Student: One arginine stands out at this site on CmtR, an HTH-type transcriptional regulator from Actinomycetes: it meets both an aspartate and a valine of an 87-residue minibinder.

The target sequence is: MLTLAADIEVLARFGRALADPIRCRILLTLREAPAYPADLAEALQISRTRLSNHLACLRDCGLVVTVPDGRRSRYELADERLGHALDDLRAAVVAVDADRTCPDADEKECC

The starting binder is: GLEELYDEAERFLDRLNEIGDESVEEAGEYVREYHREFRRRRGDSDLERLVMRFLDKAVALLDEGNDDDVFMEAHDFRKELRRLRNQ

Tutor: That is target R48, with a charged tip for pairing and a hydrocarbon stem for packing. All structures and outcomes here come from computation, not measurement. Each binder mutant is compared with the parent sequence, the best design so far.

Student: What does V24W/D68M/H75M do?

Tutor: It is predicted to bind far worse, with no reliable placement on the target. In the parent sequence, V24 rests against target R48, D68 forms a salt bridge with it, and H75 hydrogen-bonds to target D60. Methionine replaces neither polar interaction, which may contribute.

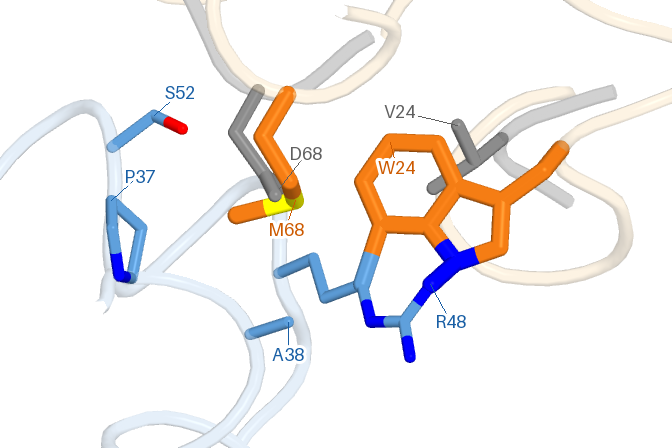
D68M and V24W near target P37 and R48, with old side chains gray, new ones orange and target residues blue. Here and below, any dashes link polar atoms that lie close in one sampled model; the text follows the consensus of the predictions, so the two can differ.

Student: And N17L/F71V/K79Y?

Tutor: Predicted binding is far worse, and the position is uncertain. N17 and F71 normally touch target T49. Leucine cannot keep N17's hydrogen bond to target N53, nor tyrosine K79's salt bridge to target D60.

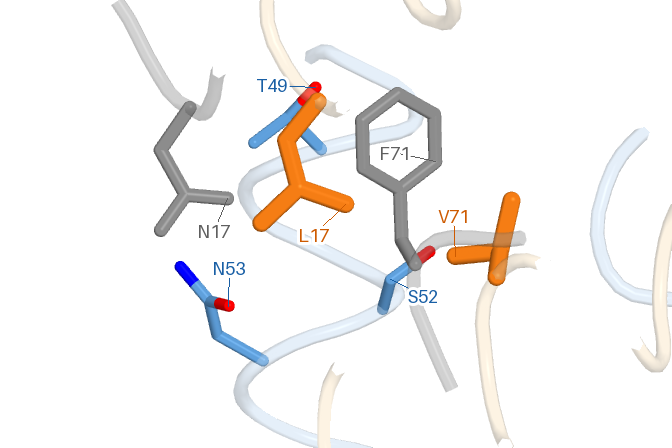
F71V and N17L beside target T49, S52 and N53.

Student: What about D21W/V24Q/F71L?

Tutor: It is predicted to bind worse. The substitutions alter the partners of target S47, R48 and T49, including D21's hydrogen bond to that serine. Without a dependable structure, the cause stays open.

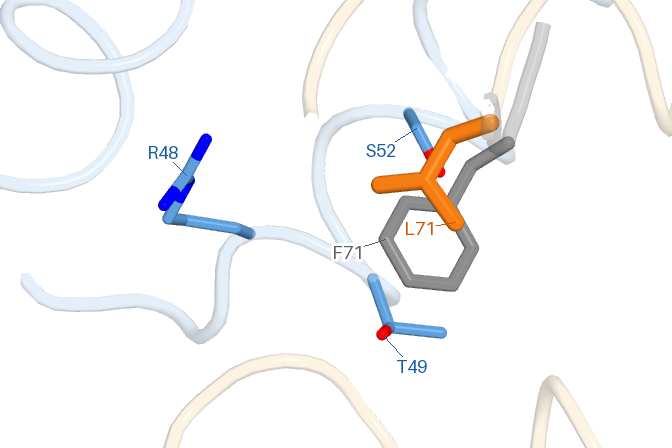
F71L near target R48, T49 and S52.

Student: How does R11E/D21E/R53E fare?

Tutor: Predicted binding is about the same, so the parent sequence stays. Binder positions 11 and 53 make no lasting target contact, and E21, a longer acid on helix 1, keeps the hydrogen bond to target S47.

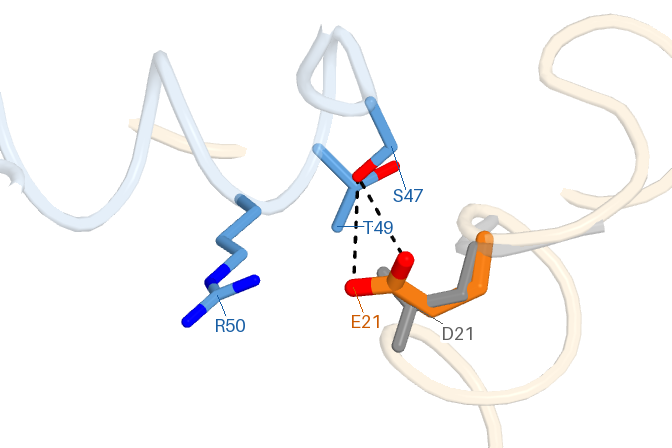
D21E beside target S47, T49 and R50.

Student: What happens with D21R/D68N/M72V?

Tutor: It is expected to bind far worse, and finds no convincing placement. M72, on helix 4, normally nestles among target S52, L55, A56, R59 and Y75. Valine may fit there poorly, while N68 lacks the charge that pairs with target R48.

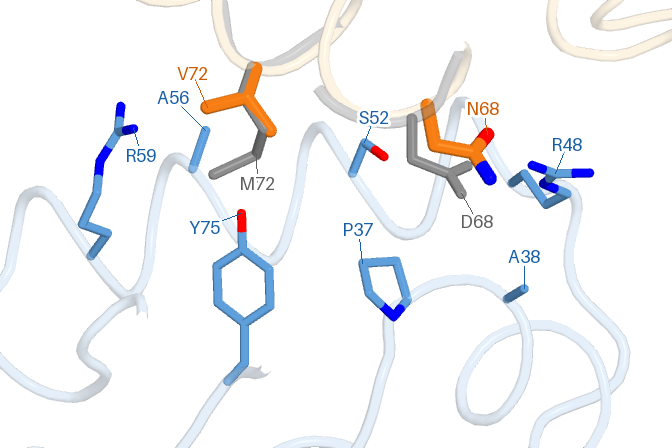
D68N and M72V laid onto the parent's pose, near target R48, A56 and Y75.

Student: And E64D/D69Y/F71D?

Tutor: Modelled binding is far worse, with the new contacts unresolved. E64 only grazes target R71, but D69 hydrogen-bonds to target S73. Replacing that acid, or putting a charge where F71 meets target T49, could be costly.

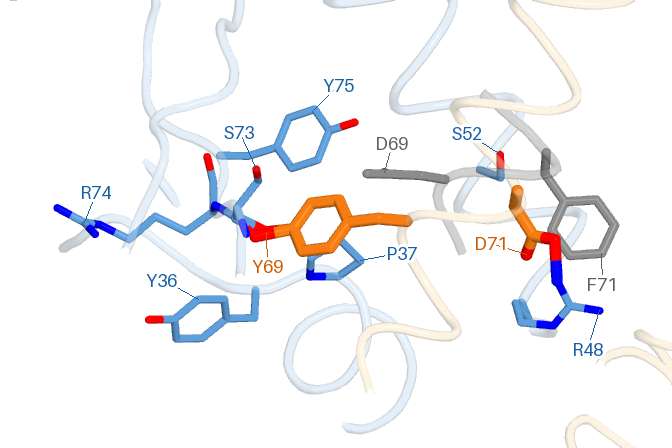
D69Y and F71D near target R48, S52 and S73.

Student: What of N66Q/D68I/M72Q?

Tutor: This mutant is predicted to bind far worse and has no trustworthy structure. It lengthens loop residue N66, which hydrogen-bonds to the backbone of target R71, removes D68's charge and makes position 72 polar. Any could matter.

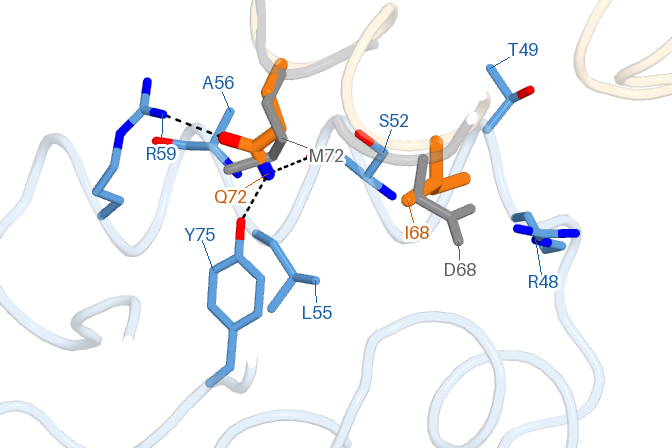
M72Q and D68I near target R48, L55 and Y75.

Student: How about E64W/N66H/M72N?

Tutor: It too is predicted to bind far worse, with no clear placement. Short, polar asparagine probably cannot reproduce methionine's packing against target L55 and Y75, though both substitutions near target R71 may contribute.

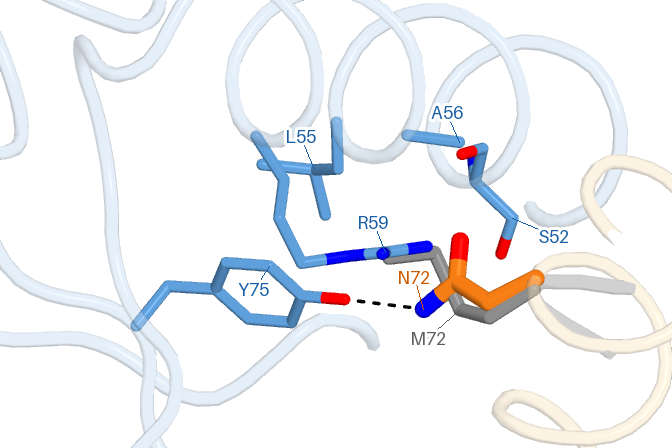
M72N among target S52, L55, A56, R59 and Y75.

Student: And G20V/N66E/K79R?

Tutor: Expected binding is far worse, and the arrangement is unresolved. G20's backbone hydrogen-bonds to target T49, a close approach that valine might obstruct. K79R preserves the charge facing target D60, but its own effect is unknown.

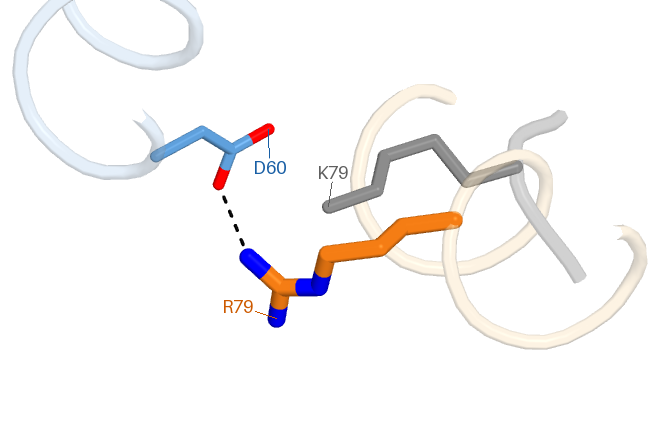
K79R beside target D60.

Student: What does D68E/D76N/K79Y give?

Tutor: Far worse predicted binding, without a settled position. It alters the salt bridges from helix 4 to target R48, R59 and D60, lengthening the first binder partner and neutralizing the others. That suggests charge pairing helps position this helix.

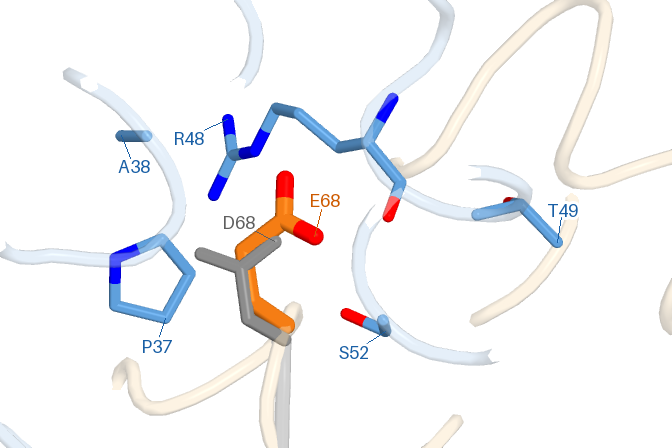
D68E laid onto the parent's pose, near target P37 and R48.

Student: What about N17Y/D21H/M72H?

Tutor: It is computed to bind far worse, leaving its contacts uncertain. Rings replace the hydrogen-bond partners of target N53 and S47, and polar histidine may suit the hollow around target L55 less than flexible methionine does.

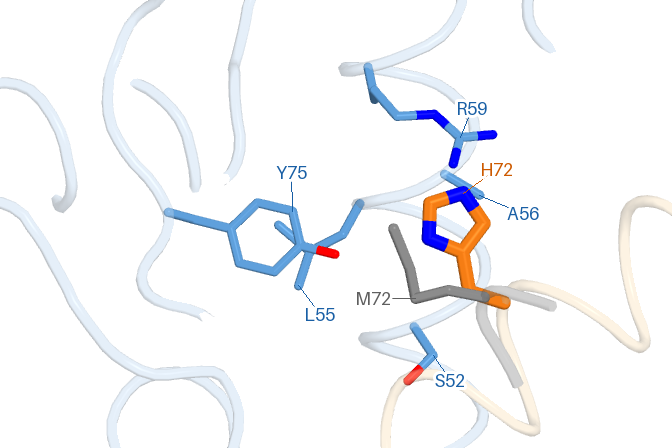
M72H among target S52, L55, A56 and Y75.

Student: And D21H/M72L/H75R?

Tutor: The prediction is far worse binding, again with no firm placement. Leucine keeps position 72 hydrophobic and arginine could pair with target D60, so general chemical type seems insufficient, unless D21H is responsible.

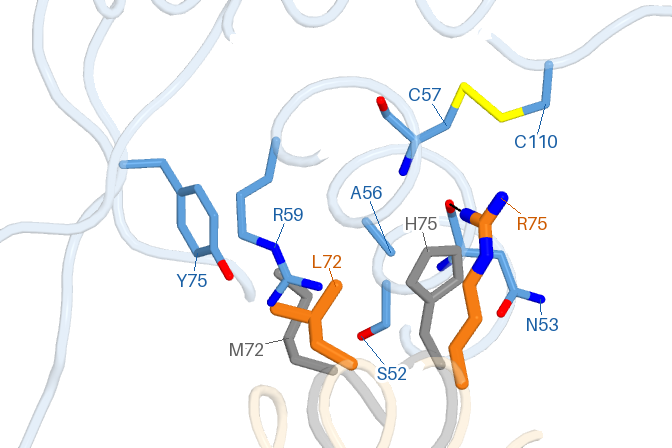
M72L and H75R near target N53, A56 and R59.

Student: How does R42P/E64I/H75Y fare?

Tutor: It is predicted to bind better and becomes the parent sequence. I64, on helix 3, now lies against target R71 and makes a backbone hydrogen bond to it. Isoleucine plausibly suits that arginine's stem. Binder Y75 still touches target A56 but loses the hydrogen bond to target D60, and position 42 makes no steady contact. N17's hydrogen bond to target N53 and M72's contact with target R59 also disappear. No substitution can be credited alone.

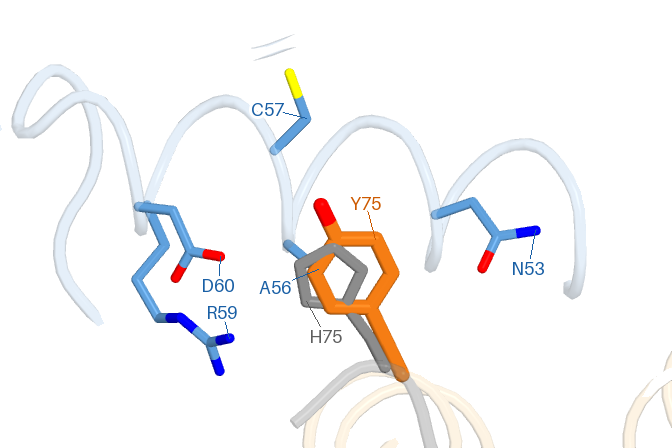
H75Y near target N53, A56 and D60.

Student: What happens with G1S/N17Q/D67I?

Tutor: This mutant is predicted to bind far better, and all three substitutions carry forward. Where N17 only brushes the target, Q17 hydrogen-bonds to target N53, perhaps through its longer reach. I67 gains a glancing contact with target R48, and F71 now rests on that arginine too. S1 has no stable contact. Their contributions cannot be separated.

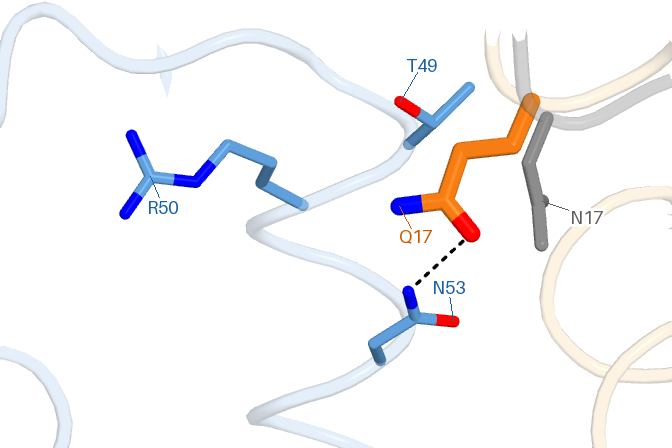
N17Q beside target T49, R50 and N53.

Student: And Q17N/I64M/Y75H?

Tutor: It is predicted to bind worse, so the parent sequence stays. N17 touches target T49 instead of bonding to target N53, M64 meets target R71 without the backbone hydrogen bond, and D21 loses a bond to target T49. Restored contacts from H75, G20 and M72 to target D60, T49 and R59, respectively, apparently do not compensate.

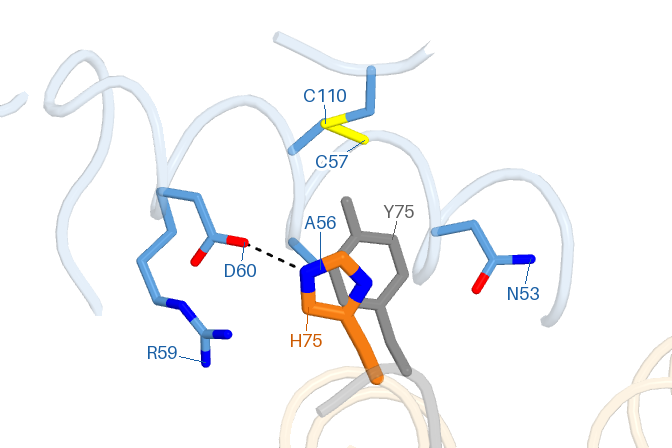
Y75H near target N53, A56 and D60.

Student: What about D63S/N66S/K79A?

Tutor: Predicted binding is far worse. S66 keeps the hydrogen bond to the backbone of target R71, and S63 gives up only a faint contact with that residue. A79 loses the salt bridge to target D60, the likeliest cause, though it is not isolated.

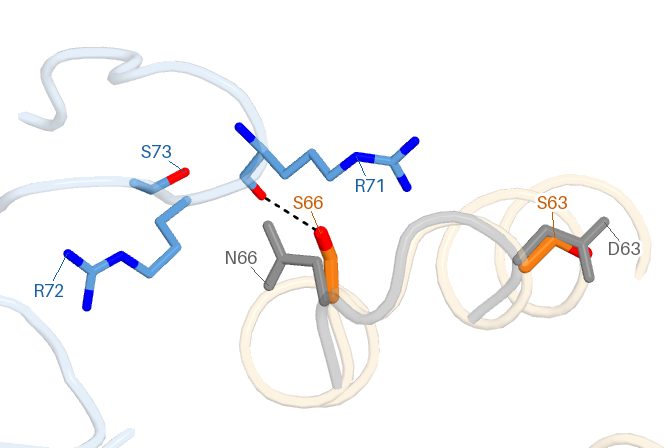
N66S and D63S beside target R71, R72 and S73.

Student: And N66Y/D69Y/F71T?

Tutor: It is expected to bind far worse, with no credible placement. Bulky tyrosines may disrupt the hydrogen bonds to target R71 and S73, while threonine offers target R48 and T49 less surface than phenylalanine.

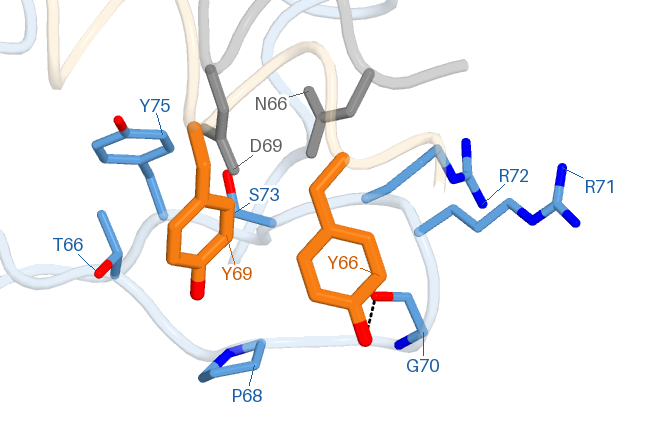
D69Y and N66Y near target R71, R72 and S73.

Student: Which design comes out best overall?

Tutor: The one carrying G1S/N17Q/R42P/E64I/D67I/H75Y, which has a confidently modelled interface and is predicted to bind far better than the start.

Its sequence is: SLEELYDEAERFLDRLQEIGDESVEEAGEYVREYHREFRRRPGDSDLERLVMRFLDKAVALLDIGNIDDVFMEAYDFRKELRRLRNQ

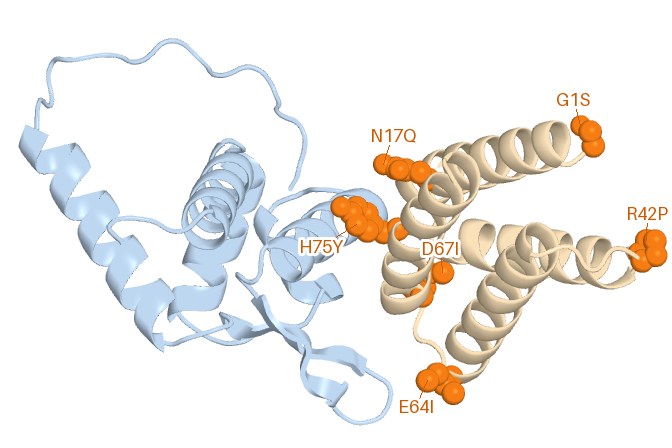
The final complex, with the target pale blue, the binder pale orange and side chains that differ from the start as orange spheres.

Student: So what does this target want from a binder?

Tutor: The predictions favor a hydrophobic center on helix 4: M72 among target S52, L55, A56 and Y75, flanked by the binder's aromatic F71 and Y75. Around it they favor complementary charges, with D68, D76 and K79 facing target R48, R59 and D60.

At the edges, they favor hydrogen bonds from Q17 to target N53, an acid at 21 to target S47, N66 to the backbone of target R71, and D69 to target S73. Nonpolar V24 and I64 lie against target R48 and R71.

They disfavor combinations that replace M72, shrink F71, remove salt bridges or put bulky rings at binder positions 21, 66 and 69. Because the substitutions come in groups, each single-position preference remains an inference.